# A minibinder for a Marchantia polymorpha protein

The target is the Retrotransposon Copia-like N-terminal domain-containing protein from Marchantia polymorpha.

Target sequence: MGLAKMEIERFNGKGDFALWRQRMKAILVQMKISKTIDPEAKHAESITAEDKAEMNELAYSTIGLYLGDKVLREVANEKTAIGVWAKL

Starting binder: SALREAHLIRFLNVSARRLRKAGATPEEIGEELANGLVEGSDARHPPPGLEEAAERIAEEVARGLPPEAREIFLERFRELMAEALEEARREAAQ

Modelled complex:
Amino acid sequence: MGLAKMEIERFNGKGDFALWRQRMKAILVQMKISKTIDPEAKHAESITAEDKAEMNELAYSTIGLYLGDKVLREVANEKTAIGVWAKL
Amino acid sequence: SALREAHLIRFLNVSARRLRKAGATPEEIGEELANGLVEGSDARHPPPGLEEAAERIAEEVARGLPPEAREIFLERFRELMAEALEEARREAAQ
């Protein structure tokens, strides 16, 4: 579980977005799922479609945990981690 | 909020599935999920509804486990959550 050691405030649309984004990315790197938000990323051929979907679900849910309710509503129609990440 | 709870449920379901694939026992899964919730929250100011959400999540995760593993997981998860919440209450009273 990668939530524990990274204390970041939820992003509610105010404050230092660049800092929040940097900290959020650091969490995803620590969890080894940062490729889910990188449009240039390539996965190893051995990674199954199931594994990719699982990584996306983990990243998507993690990002949502660090968003305030207003921002969550604004990205509610995004269905992928990269979609949420880009819309922010 | 309902949106945040949905993300938490998804996070914990995926985490449990990954742990099971990695060979974790039901007790280990219970421990890891409970610890993740405790470490990922402000124990002194827990989000409203965290306790209820944790119970719903535990029951959902348990349904994905073999029948003989369900109670072992639930007992361990609930034990650690109760200990963490009790510790947070003592700390807040200081």
């Amino acid at each position: 579980m990668g939530l524990a050691k990274m204390e970041i405030e939820r992003f509610n649309g105010k404050g230092d977005f660049a800092l929040w984004r940097q900290r959020m990315k650091a969490i995803l790197v620590q969890m080894k799922i940062s490729k889910t938000i990188d449009p240039e990323a390539k996965h190893a051929e051995s990674i199954t479609a199931e594994d990719k979907a699982e990584m996306n679900e983990l990243a998507y849910s993690t990002i949502g945990l660090y968003l305030g309710d207003k921002v969550l509503r604004e990205v509610a129609n995004e269905k992928t981690a990269i979609g949420v990440w880009a819309k922010l | 909020s309902a949106l945040r709870e949905a993300h938490l449920i998804r996070f914990l379901n995926v985490s449990a599935r990954r742990l099971r694939k990695a060979g974790a026992t039901p007790e280990e899964i219970g421990e890891e999920l409970a610890n993740g919730l405790v470490e990922g929250s402000d124990a002194r100011h827990p989000p409203p509804g965290l306790e209820e959400a944790a119970e719903r999540i535990a029951e959902e995760v348990a349904r994905g486990l073999p029948p003989e593993a369900r109670e072992i997981f639930l007992e361990r998860f609930r034990e650690l959550m109760a200990e963490a919440l009790e510790e947070a209450r003592r700390e807040a009273a200081q």

Every structure and binding outcome here is a computed prediction, with no measured affinity behind it.

## Helix 1 and the surface around target L65

We begin with R4W, in the binder's first helix, which is expected to give a stronger binder. The arginine forms a salt bridge with target D69 and a hydrogen bond to the L67 backbone, but it also lies against the like-charged target R10. Tryptophan packs against target R10, L65 and L72 and hydrogen-bonds to the L65 backbone. Less repulsion and more covered hydrophobic surface probably outweigh the lost bridge. This becomes the running best, the base and comparison for each trial until another improves on it.

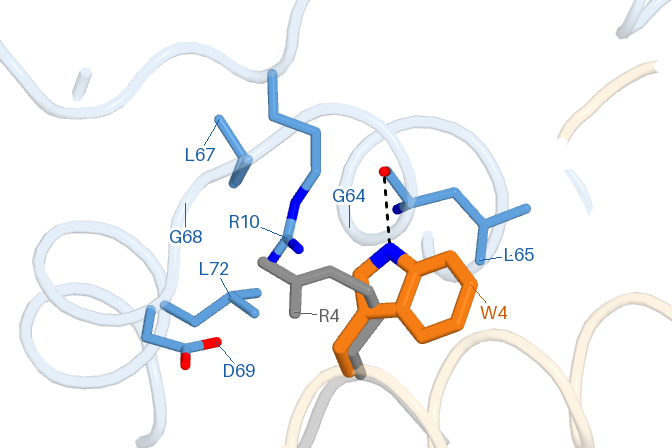
R4W near target R10, L65, L67, D69 and L72, with the old side chain gray, the new one orange and target residues blue. In every panel, a dashed line is a polar contact in that particular model; the discussion ignores those that don't recur across predictions.

The next trial, H7F/E39K, is predicted to be tolerated, with no gain to carry forward. In helix 1, phenylalanine keeps histidine's contacts with target Y60 and G64 and adds S61 and L72. In helix 2, lysine gives up glutamate's contact with target A4. The replacements may offset each other, or neither may matter much.

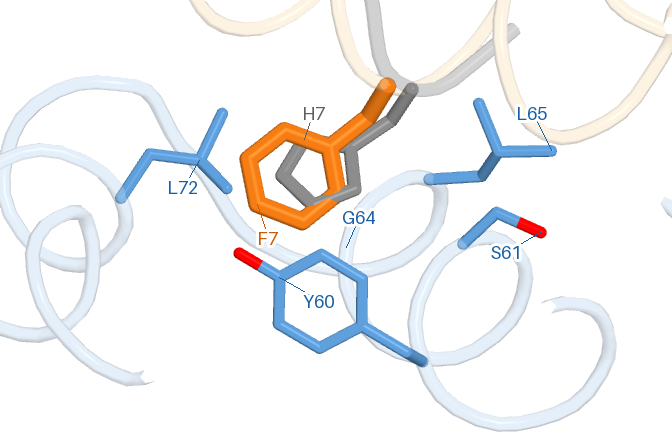
H7F beside target Y60, S61, G64 and L72.

L8F/L33F is expected to make a weaker binder, so we drop it. Position 8, in helix 1, still touches target L65 and now reaches target L3. Position 33, in helix 2, stays on target M1, while binder F11 loses that contact. The rings may crowd their neighbors, though we cannot blame either alone.

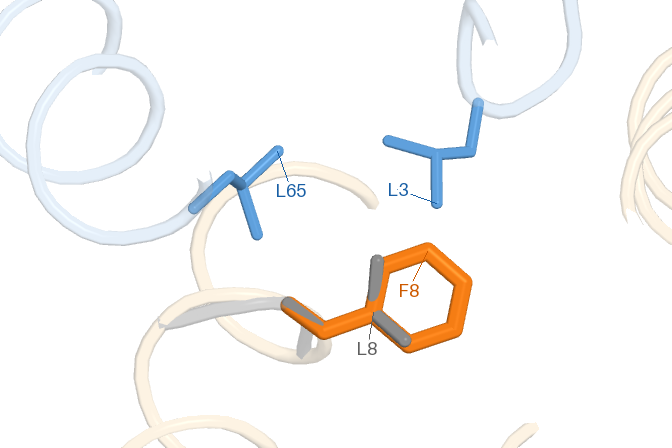
L8F with target L3 and L65.

## The acidic edge and the middle of helix 1

R18P/K21Y is predicted to be severely damaging and is discarded. Before, binder R18 rests on target L58 and pairs with E54, while K21 pairs with target E50 and E54. Afterward, the complex cannot be modelled reliably. Both positive charges are gone, and proline tends to disrupt helices, so either could contribute.

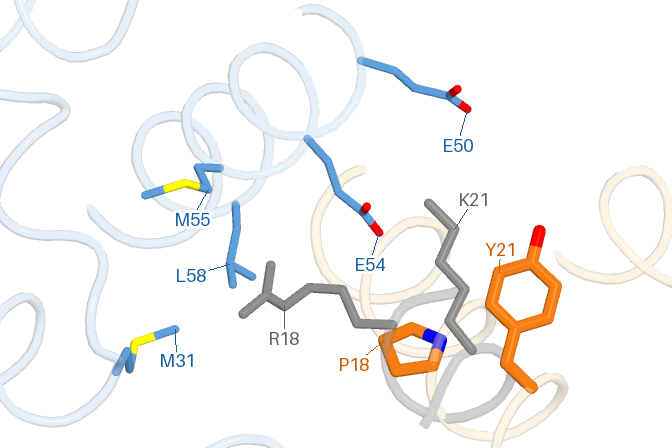
R18P/K21Y near target E50, E54 and L58.

With F11H, predicted binding is essentially unchanged, and F11 stays. Histidine keeps the ring's contacts with target L3, L58 and L65, loses M1 and adds a hydrogen bond to T62. That bond may compensate for a less hydrophobic ring.

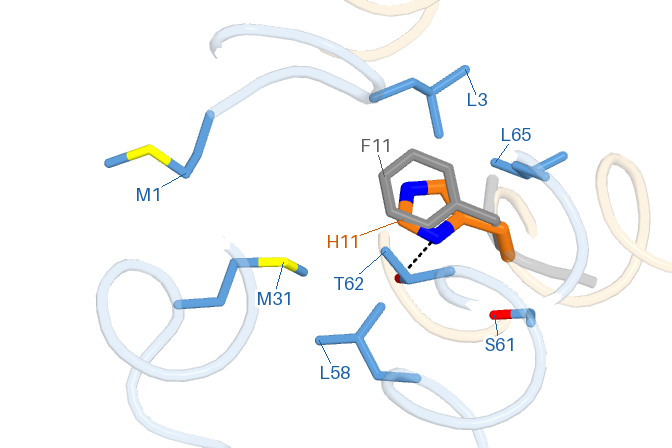
F11H among target M1, L3, L58, T62 and L65.

K21R is predicted to be neutral, so we keep lysine. Arginine retains the salt bridge to target E54 but not to E50, suggesting that the latter is dispensable.

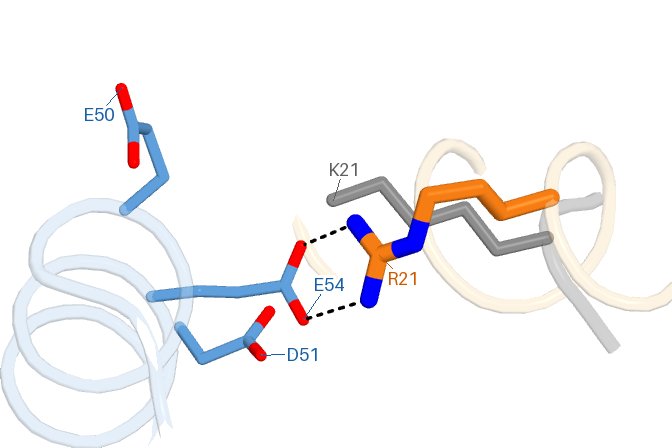
K21R facing target E50, D51 and E54.

For F11Y, the prediction is a tolerated replacement, which we leave behind. Tyrosine sits against the same target leucines as phenylalanine and trades the M1 contact for a hydrogen bond to the target's L3 backbone. This site seems to accept various rings.

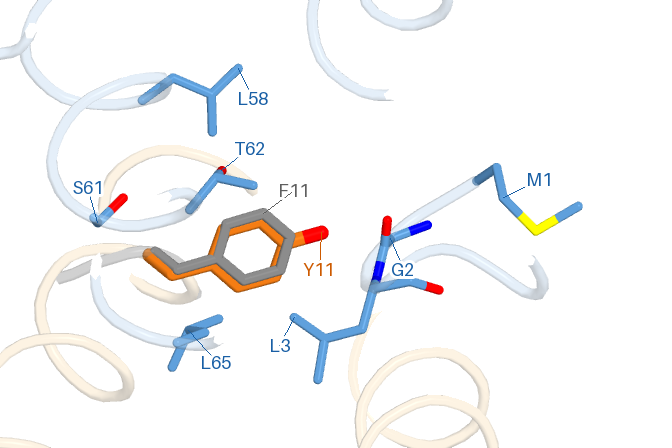
F11Y with target M1, L3, L58 and L65.

H7S is expected to bind about as well as the running best and is not adopted. Serine touches target G64 but no longer Y60, and binder R17 loses its bridge to target E57. Apparently, position 7 does not need a ring.

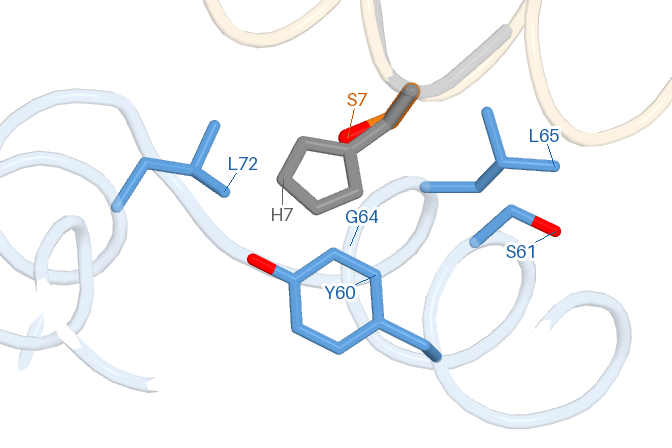
H7S next to target Y60, S61 and G64.

## Helix 2 and the residues around target L58

G40R, in helix 2, is predicted to be advantageous and joins the running best. Glycine only grazes target A4. Arginine reaches across to hydrogen-bond with the target's L3 backbone and lie along K5. It probably helps hold the target's N-terminal loop, and it also suits a helix better than glycine does.

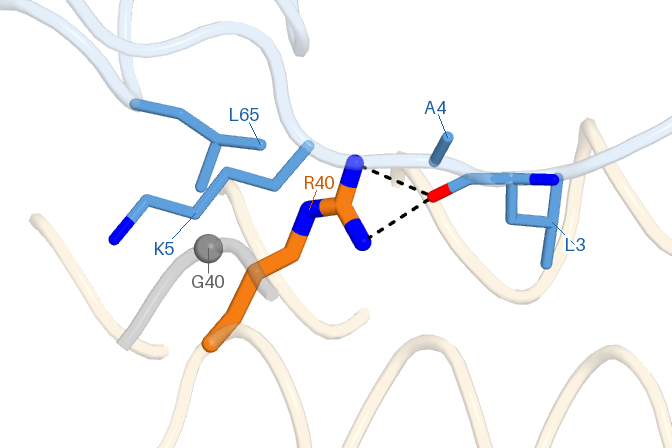
G40R alongside target L3, A4 and K5.

Back in helix 1, R18K is expected to yield a weaker binder and is set aside. Lysine preserves the packing on target E54 and L58 and the E54 salt bridge, so local contacts do not explain the result. Farther away, binder R40 lets go of the target's loop, and W4 loses target L72.

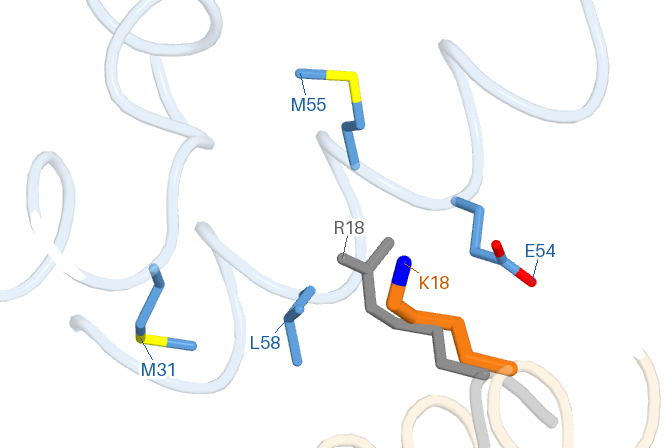
R18K by target M31, E54 and L58.

D42E is predicted to make no real difference and is not kept. Neither acid makes a lasting contact with the target from this binder loop.

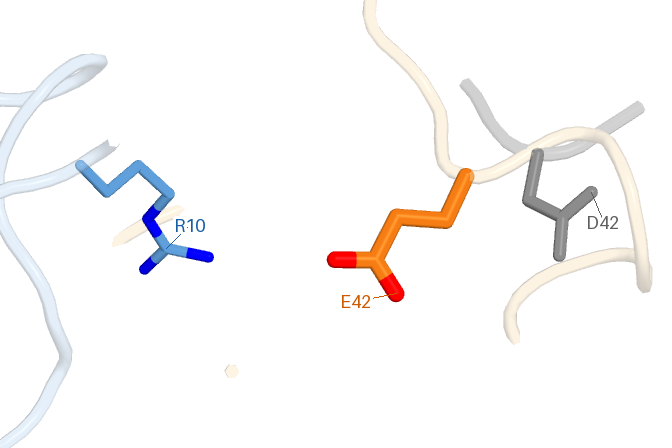
D42E with target R10.

V14A/L50S is expected to produce a much stronger binder, and both replacements enter the running best. Alanine, in helix 1, touches target E57 and L58 just as valine does. Position 50, in helix 3, has no stable target contact before or after. Nearby on helix 1, R18 exchanges its bridge to target E54 for a hydrogen bond to the M31 backbone, and K21 gains a bridge to target D51. A smaller residue at 14 may let the helix settle differently, but we cannot separate the two replacements.

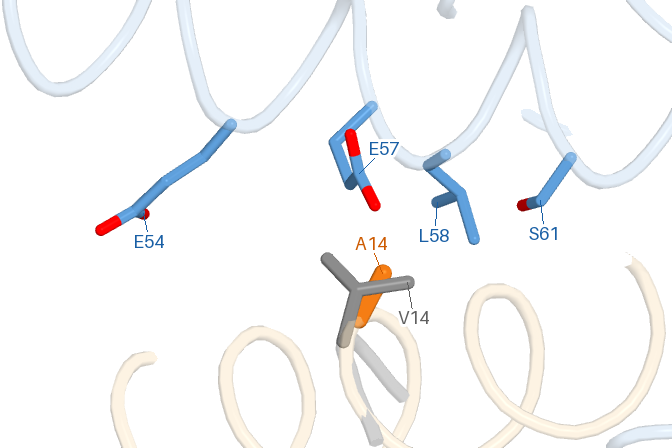
V14A near target E54, E57, L58 and S61.

The prediction for L8F/R18H is a much weaker binder, which we reject. Phenylalanine stays on target L65 and histidine on L58, but the hydrogen bond to target M31 disappears. Binder S15, E39 and R40 also lose contacts with the target's N-terminal loop. Histidine may be too short, although L8F could share the blame.

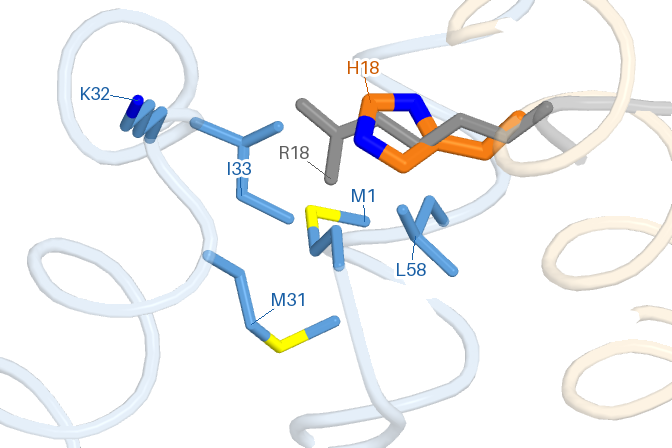
R18H with target M31, I33 and L58.

R17K is predicted to be tolerated, leaving the running best as it is. This helix 1 arginine only brushes target E57, and lysine finds no lasting partner, so little seems to be at stake.

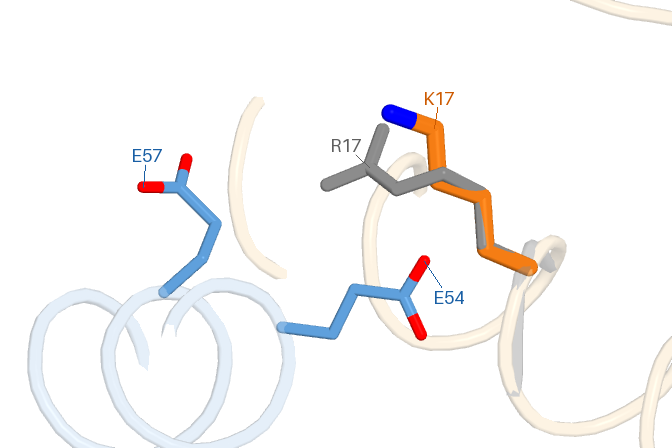
R17K near target E54 and E57.

## The leucine patch and the target's N-terminal loop

F11V is predicted to be damaging, and we retain phenylalanine. Valine touches target S61, T62 and L65 but no longer L3 or L58. Histidine and tyrosine both keep those leucine contacts, which suggests that a ring's reach matters more than hydrophobicity alone.

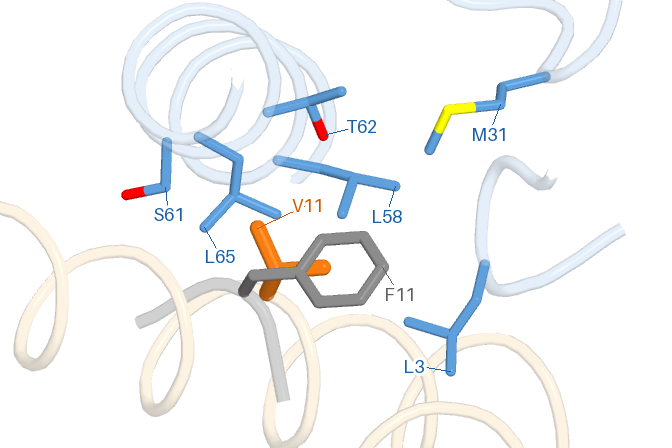
F11V amid target L3, L58, S61, T62 and L65.

From L8Y we expect a weaker binder, so leucine remains. Tyrosine still meets target L65, but binder S15, E39 and R40 lose the same loop contacts as with L8F/R18H. This single replacement supports the idea that a bulky ring here unsettles the target's loop.

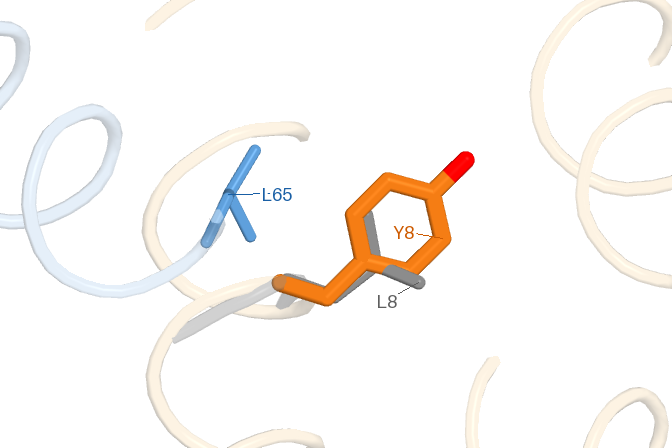
L8Y against target L65.

W4R/E39P is predicted to be highly damaging and goes no further. Arginine regains the bridge to target D69, but it loses the packing on L65 and again sits near the positive target R10. Proline removes the hydrogen bond from binder E39 to the target's K5 backbone, and binder R40 detaches too. Undoing R4W probably costs something, and proline may distort helix 2.

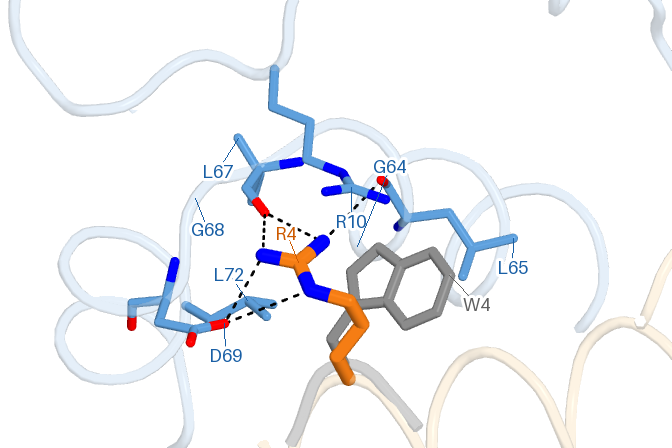
W4R near target R10, L65, L67, D69 and L72.

R10Q/L19W, both in helix 1, is expected to give a weaker binder and is not retained. Glutamine touches target E57 and S61 but lacks arginine's salt bridge to E57 and its packing on Y60. Tryptophan keeps leucine's contact with target M1 and adds L3, while binder E39 loses its bond to target K5. The lost charge or the added bulk could be responsible.

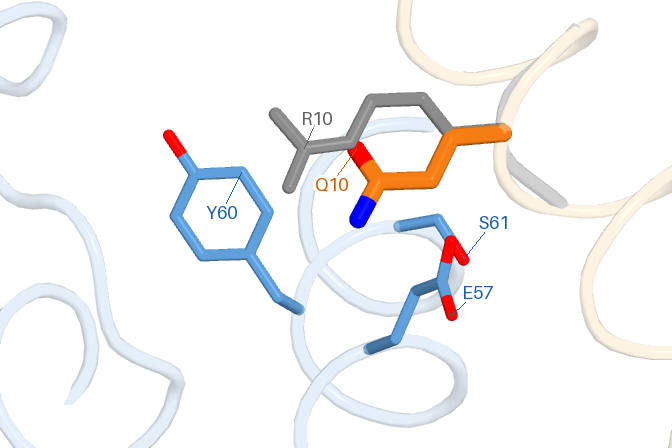
R10Q beside target E57, Y60 and S61.

## The interface as a whole

The best design overall carries R4W/V14A/G40R/L50S. It is expected to be a much stronger binder than the starting design, and its interface is modelled with confidence.

Final binder: SALWEAHLIRFLNASARRLRKAGATPEEIGEELANGLVERSDARHPPPGSEEAAERIAEEVARGLPPEAREIFLERFRELMAEALEEARREAAQ

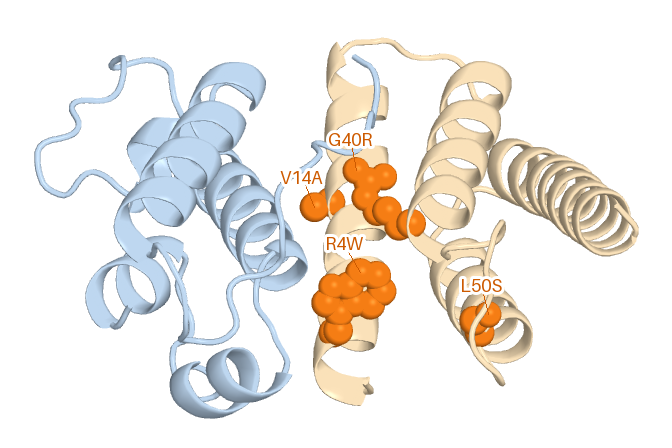
The final complex, with the target pale blue, the binder pale orange and side chains that differ from the start as orange spheres.

The predictions favor a first helix that covers the target's leucines. That means tryptophan at binder position 4, against target L65 and L72, leucine at 8, and a ring at 11 spanning target L3, L58 and L65. Alanine at 14 is favored together with serine at 50, though their separate contributions are unknown.

Around this core, the favored design uses long, charged side chains. Binder R18 reaches the target's M31 backbone, while E39 and R40 hold its N-terminal loop. Binder R10 and K21 face target acids, although neither charge is removed on its own. Positions 7, 17 and 42 accept the replacements tried.

The predictions argue against arginine at binder position 4, bulky rings at 8, valine at 11 and lysine at 18. Proline in the contacting helices also looks risky, though it appears only in paired replacements.